# A nanobody interface on the bacillithiol system protein YtxJ

The binder, a nanobody, covers a surface of YtxJ made of a strand, the face of a neighbouring helix and nearby loops. The surface is rich in acidic side chains, with a few basic and hydrophobic ones among them. The target is the bacillithiol system redox-active protein YtxJ of a Candidatus Parcubacteria bacterium, possibly a single domain of it. All structures and binding effects described here are computed, and none is measured.

Target: MLIVFKHSKTCPVSMAAKERLSAVDYLLPDIYELIVQESGELSQLIAQELELKHESPQVLVIHQGKLVYDQDHDKIRGDELVDFVKNLQRENK

Starting nanobody: QVQLQESGGGLVQAGGSLRLSCAASGSVISDFQITWYRQAPGKQREWVATMSRGGYTAYASSVEGRFTLSRDNAKNTVYLQMNSLKPEDTAVYYCNLREDGRDYWGQGTQVTVSS

This is the structural model for those sequences.
Amino acid sequence: MLIVFKHSKTCPVSMAAKERLSAVDYLLPDIYELIVQESGELSQLIAQELELKHESPQVLVIHQGKLVYDQDHDKIRGDELVDFVKNLQRENK
Amino acid sequence: QVQLQESGGGLVQAGGSLRLSCAASGSVISDFQITWYRQAPGKQREWVATMSRGGYTAYASSVEGRFTLSRDNAKNTVYLQMNSLKPEDTAVYYCNLREDGRDYWGQGTQVTVSS
Repeated sequence: MLIVFKHSKTCPVSMAAKERLSAVDYLLPDIYELIVQESGELSQLIAQELELKHESPQVLVIHQGKLVYDQDHDKIRGDELVDFVKNLQRENK
Repeated sequence: QVQLQESGGGLVQAGGSLRLSCAASGSVISDFQITWYRQAPGKQREWVATMSRGGYTAYASSVEGRFTLSRDNAKNTVYLQMNSLKPEDTAVYYCNLREDGRDYWGQGTQVTVSS
């Protein structure tokens, strides 16, 4: 399972989303941050390979090479992500 | 273009059950993410439950153990089975479909739980 958080360092919406995820970070596996100003080519490649519209902020979960979960902007919620990851880990066989 | 229709709301006594449906039509692919939200008058929209691509689920703590998601792929419909309903569950319930990172919303269905 791979958790990626795409965000902008200069956008208030991204800062707010980062705060919401940081509050639950201790309950999750490592979250890989991708800062869109620093890694624009990688951000675009991820969108292309997953057939997922690029957003910033955007959180996504990849399991067994497939996109299984995504949310962006105000829909990024720590409680949802935590419960989703817990349920995914239970079915990790 | 995707269109969503919620249904199954109504009036029920506390302790009762309802099943909500979120039916998708139009150019829908078979593997999409559905999220249920609810909003009571004068309150912020509240996350209820999510069914992800691949059928993984997540539930808000306030509904865990009482609400269950299921899916009928033949009908492009996701169901929310709501058991042991409480007056606090009274709200308009909305489904949101995510397909390729795009959002689609239904119009909502009213659930009213009397004490």

Numbering is sequential along each chain and follows no antibody scheme. Each mutant is made from, and compared with, the incumbent, the best design up to that point.

## The helix face and the adjoining strand

Glutamine in place of the binder's Tyr59 is expected to reduce affinity. In this CDR2 position, the backbone hydrogen bond moves from target Asp83 to Asn87. The binder also loses hydrogen bonds from Thr50 to target Glu80 and from the Arg53 backbone to target Val68, while framework Trp47 trades target Asp79 for Asp83. These shifts suggest a less favorable seating of the whole loop.

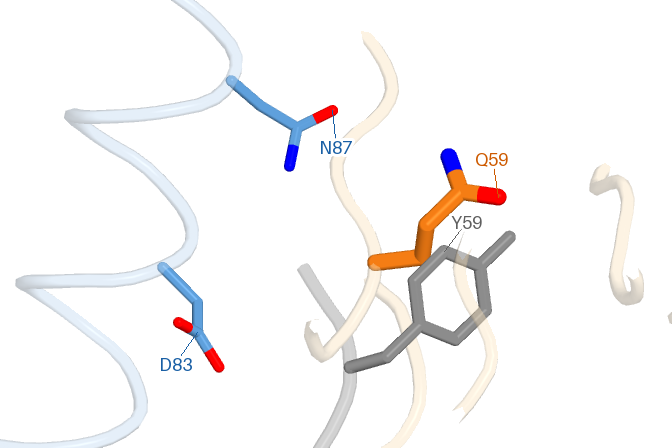
Glutamine in place of Tyr59, with the old side chain in gray, the new one in orange and target Asp83 and Asn87 in blue. The close-ups each come from a single predicted structure, whose polar contacts are dashed; the text counts only contacts that most of the models share.

With threonine in place of Tyr56, also in CDR2, the mutant underperforms in silico by a wide margin. The tyrosine lies against target Val68, Phe84, Leu88 and Glu91, a largely hydrophobic patch spanning strand and helix. The mutant has no reliably modelled binding mode. With the rest of the loop unchanged, threonine may cover too little of the patch.

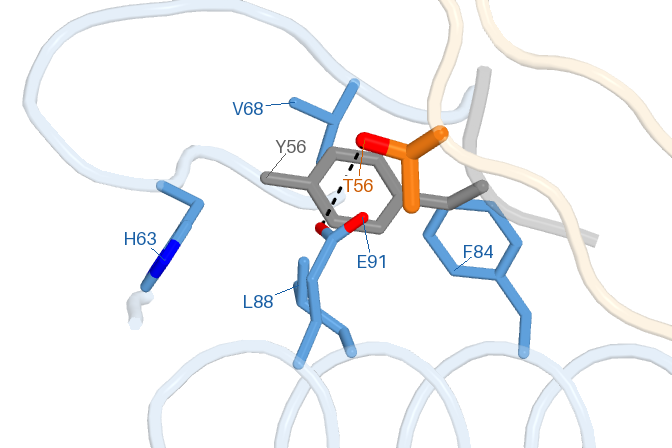
Threonine in place of Tyr56, with target His63, Val68, Phe84, Leu88 and Glu91.

Isoleucine in place of Tyr56 is expected to enhance affinity, and this mutant becomes the incumbent. The side chain gives up target Val68, keeps Phe84, Leu88 and Glu91, and adds Asn87. A compact, branched hydrocarbon plausibly fits the helix face better than the long aromatic ring.

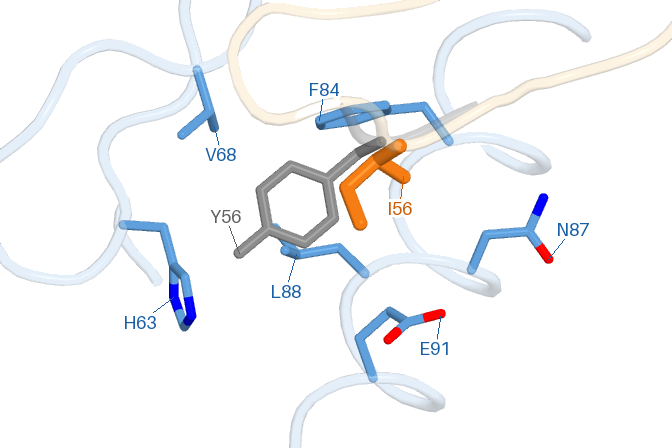
Isoleucine in place of Tyr56, with target His63, Val68, Phe84, Asn87, Leu88 and Glu91.

Asparagine in place of Thr35, in CDR1, is expected to reduce affinity sharply. The threonine only grazes target Gln71 and Glu80, yet the mutant cannot be placed on the target with confidence. Such light contacts do not explain the loss.

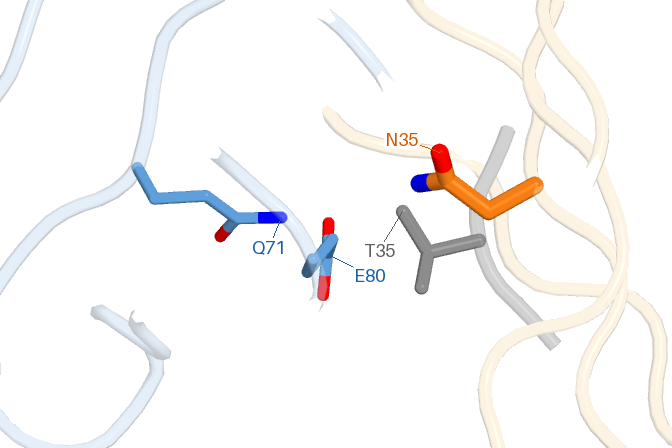
Asparagine in place of Thr35, with target Gln71 and Glu80.

A mutant with arginine in place of Tyr59 underperforms in silico. The backbone hydrogen bond to target Asp83 persists, but the positive side chain forms no salt bridge with it. The contacts offer no clear reason for the decline.

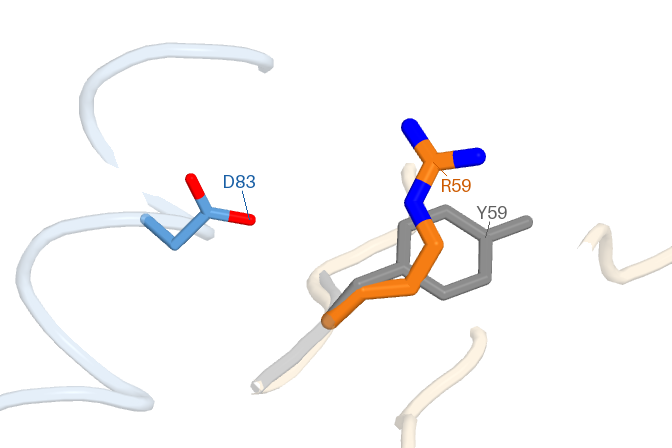
Arginine in place of Tyr59, with target Asp83.

## CDR3 and the aspartates of the strand

Glutamate in place of Arg98, together with alanine in place of Gly101, is expected to reduce affinity greatly. In the incumbent, Arg98 forms salt bridges with target Asp70 and Asp72, hydrogen-bonds to the Asp70 backbone and rests against Gln71. Gly101 lightly brushes target Leu52, Lys53 and both aspartates. No dependable complex emerges for the mutant. Repulsion between glutamate and the aspartates is a likely cause, although the two changes are not separated.

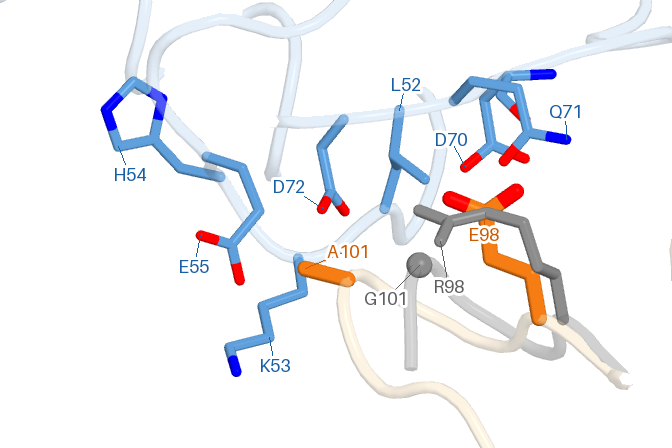
Glutamate in place of Arg98 and alanine in place of Gly101, laid onto the incumbent's pose, with target Leu52, Lys53, His54, Glu55, Asp70, Gln71 and Asp72.

Combining serine in place of Gly101 with aspartate in place of Arg102 gives a mutant that underperforms badly in silico. The serine hydrogen-bonds to the backbone of target Lys53 and contacts Lys53 and Glu55, while the aspartate, like the arginine, scarcely reaches Lys53. The binder's Tyr37 and Arg45 gain hydrogen bonds, but Trp47 leaves target Arg77 and Asp79, and Thr50 loses its bond to Glu80. The nanobody appears to shift, and neither change alone can be blamed.

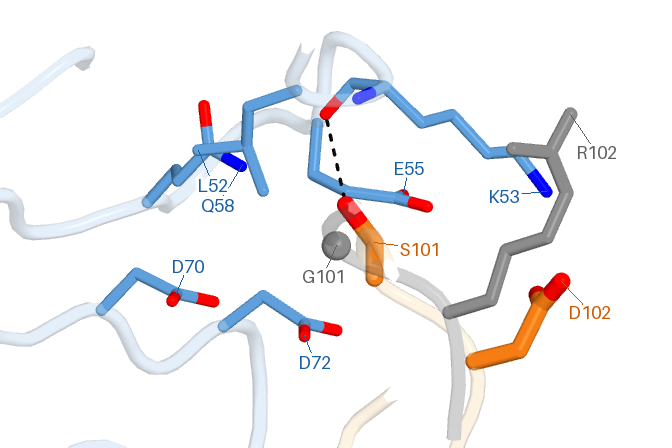
Serine in place of Gly101 and aspartate in place of Arg102, with target Leu52, Lys53, Glu55, Gln58, Asp70 and Asp72.

## Around target Phe84

Aspartate in place of Ser52, in CDR2, is expected to reduce affinity severely. The serine sits against target Phe84, and the mutant's placement is uncertain. A larger, charged group is probably hard to accommodate beside that nonpolar ring.

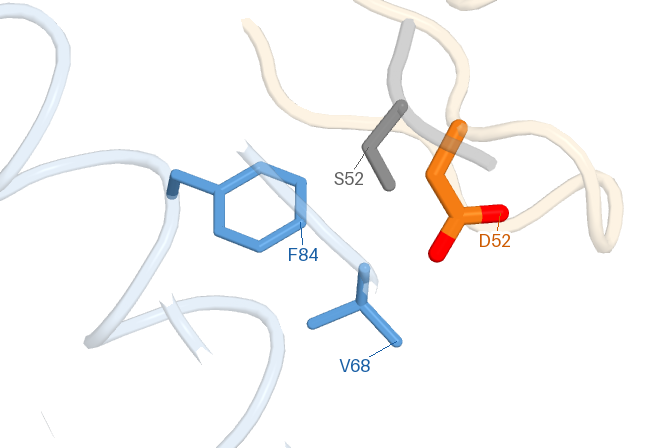
Aspartate in place of Ser52, with target Val68 and Phe84.

With methionine in place of Ile56, the mutant strongly underperforms in silico. The isoleucine's packing on target Phe84, Asn87, Leu88 and Glu91 gives way to no trustworthy arrangement. Both side chains are hydrophobic, so shape may be the difference, methionine being longer, unbranched and more flexible.

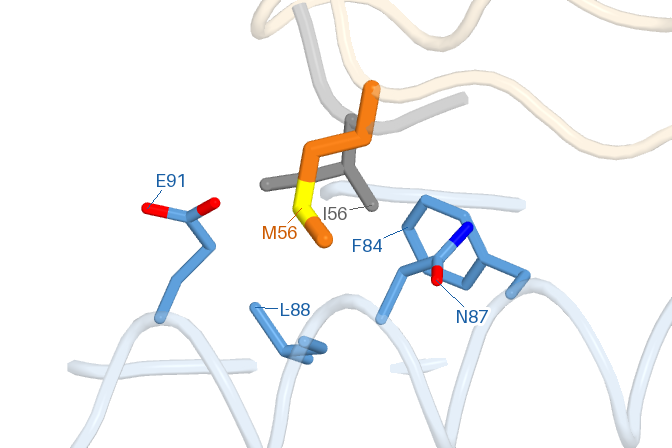
Methionine in place of Ile56, with target Phe84, Asn87, Leu88 and Glu91.

Leucine in place of Ser52 is expected to reduce affinity by a large amount. It could in principle suit target Phe84 better than the serine does, but no convincing complex results. Since an acidic and a hydrophobic replacement fare alike, lack of room is the simplest inference.

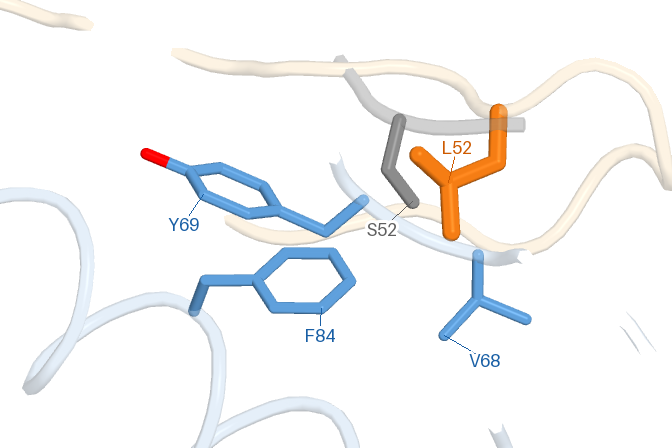
Leucine in place of Ser52, with target Val68, Tyr69 and Phe84.

A mutant carrying isoleucine in place of Thr57 and leucine in place of Asp103 underperforms heavily in silico. The incumbent's Thr57 backbone hydrogen-bonds to target Asn87, and its Asp103, in CDR3, forms a salt bridge with target Lys75 while lying near Asp72. The mutant's binding mode is unresolved. Leucine cannot make that salt bridge, but the share of each change is unknown.

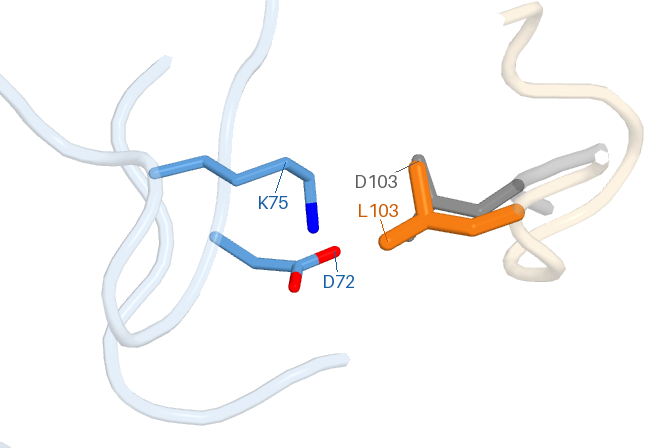
Leucine in place of Asp103, laid onto the incumbent's pose, with target Asp72 and Lys75.

Glycine in place of Ser52, paired with threonine in place of Ile56, outperforms the incumbent in silico, and both changes are carried forward. Glycine only skims target Val68 and Phe84. Threonine keeps the isoleucine's packing partners and adds a hydrogen bond to target Glu91, while the binder's Thr50 gains contact with target Tyr69.

This mutant differs from the earlier Thr56 mutant only at position 52, so glycine is what makes threonine workable. Removing the serine side chain may let the loop settle where a short residue can reach the helix. Glycine is not tested alongside Ile56.

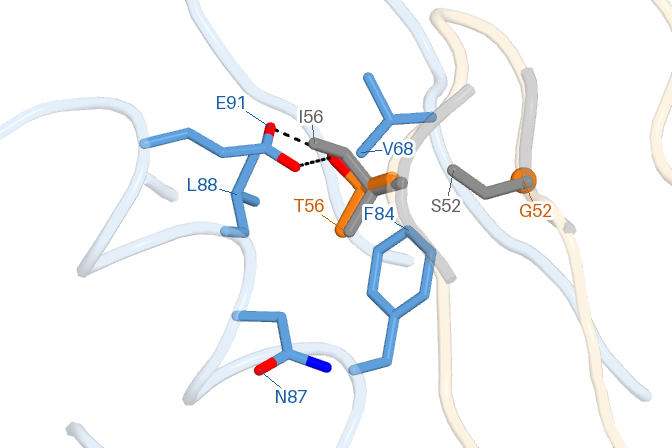
Glycine in place of Ser52 and threonine in place of Ile56, with target Val68, Phe84, Asn87, Leu88 and Glu91.

## Charged residues across the site

Glycine in place of Asp100, in CDR3, is expected to enhance affinity, making this mutant the incumbent. The backbone hydrogen bond to the backbone of target Lys53 is unchanged, so the contacts do not account for the gain. Glycine may ease the turn of the loop, or it may help to shed a negative charge near an acidic surface.

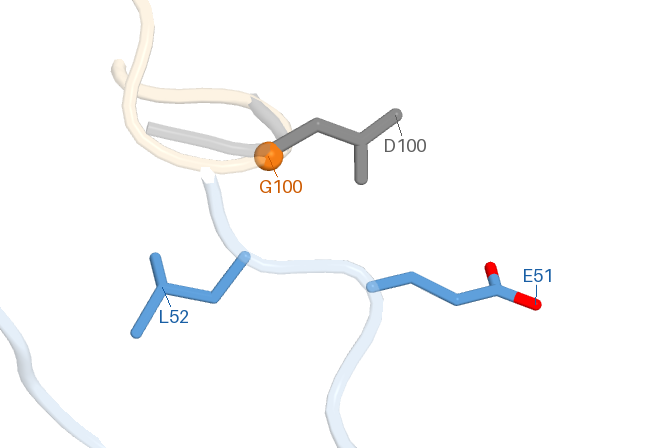
Glycine in place of Asp100, with target Glu51 and Leu52.

Lysine in place of Thr56 underperforms in silico. It replaces the hydrogen bond to target Glu91 with a salt bridge and still touches Phe84 and Leu88, but loses Asn87. The ion pair apparently does not compensate for a long, flexible chain's poorer fit.

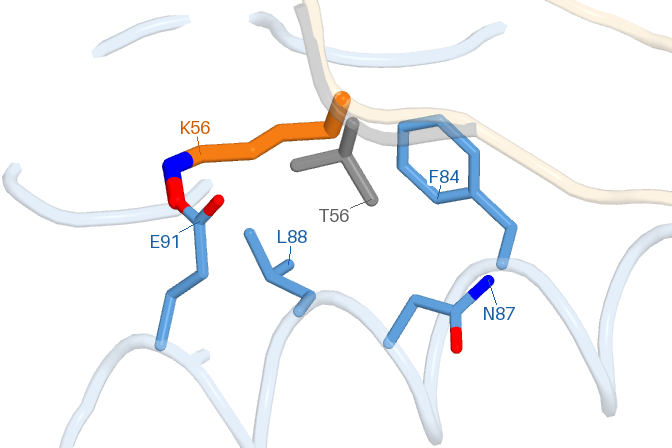
Lysine in place of Thr56, with target Phe84, Asn87, Leu88 and Glu91.

Arginine in place of Thr50, in CDR2, is expected to reduce affinity substantially. It still lies against target Tyr69 and Glu80, and the hydrogen bond to Glu80 becomes a salt bridge. However, the binder's Arg53 loses its packing on target Val68, and Arg98 exchanges its hydrogen bond to the Asp70 backbone for one to Gln71. The bulkier residue probably displaces its neighbours.

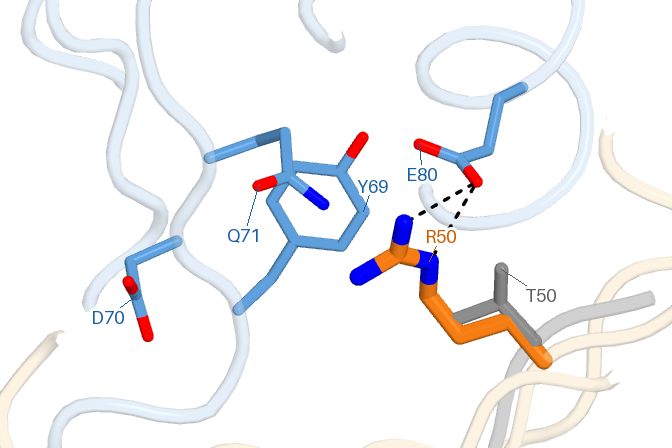
Arginine in place of Thr50, with target Tyr69, Asp70, Gln71 and Glu80.

With tyrosine in place of Arg98, the mutant underperforms in silico by a long way. The ring contacts target Asp70, Gln71, Asp72 and Lys75, and the residue hydrogen-bonds to Asp72, but both salt bridges disappear. The binder's Arg53 again loses its packing on target Val68. Neutral contacts seem a poor substitute for a positive charge beside the aspartates, consistent with the mutant containing Glu98.

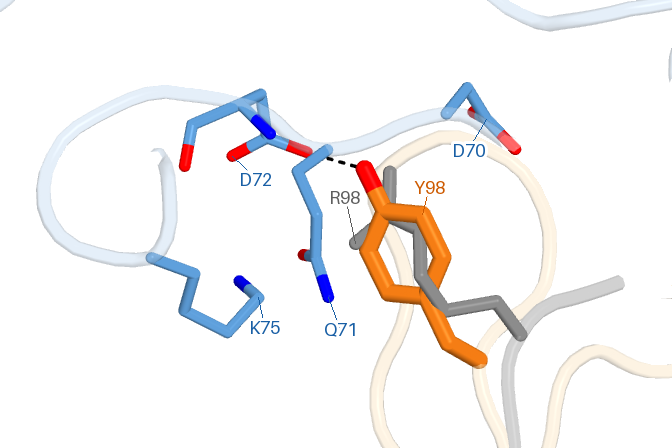
Tyrosine in place of Arg98, with target Asp70, Gln71, Asp72 and Lys75.

## The interface as a whole

The best design carries glycine in place of Ser52, threonine in place of Tyr56 and glycine in place of Asp100. It far outperforms the starting nanobody in silico, and its interface is predicted with confidence.

Best design: QVQLQESGGGLVQAGGSLRLSCAASGSVISDFQITWYRQAPGKQREWVATMGRGGTTAYASSVEGRFTLSRDNAKNTVYLQMNSLKPEDTAVYYCNLREGGRDYWGQGTQVTVSS

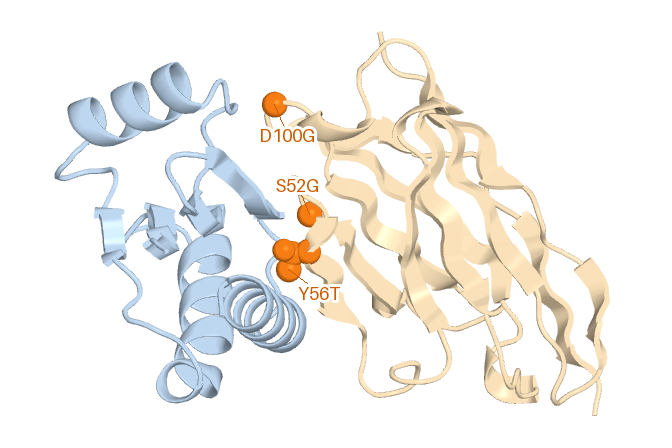
The final complex, with the target in pale blue, the binder in pale orange and the side chains that differ from the start as orange spheres.

Along the target's strand, the predictions favor a positive side chain, Arg98, between Asp70 and Asp72. The binder's Arg53 adds a salt bridge to Asp70 and a backbone bond to Val68, and Gln33 bonds to the Asp70 backbone, although neither position is varied. At the target's loops, the favored design pairs Asp103 with Lys75 and uses Gly100 for the backbone bond to Lys53.

On the helix, the predictions favor a compact, branched residue at binder position 56 against Phe84, Asn87, Leu88 and Glu91: isoleucine with Ser52 or, better, threonine with Gly52. They also favor keeping the small, polar Thr50 at target Glu80, along with Thr35 and Tyr59, while Trp47 covers target Arg77, Asp79 and Glu80. They disfavor anything larger than serine at 52, long flexible chains at 56 and loss of the charge at 98. Although the surface is acidic, none of the positive residues introduced at 50, 56 or 59 is predicted to help, even where it forms a salt bridge.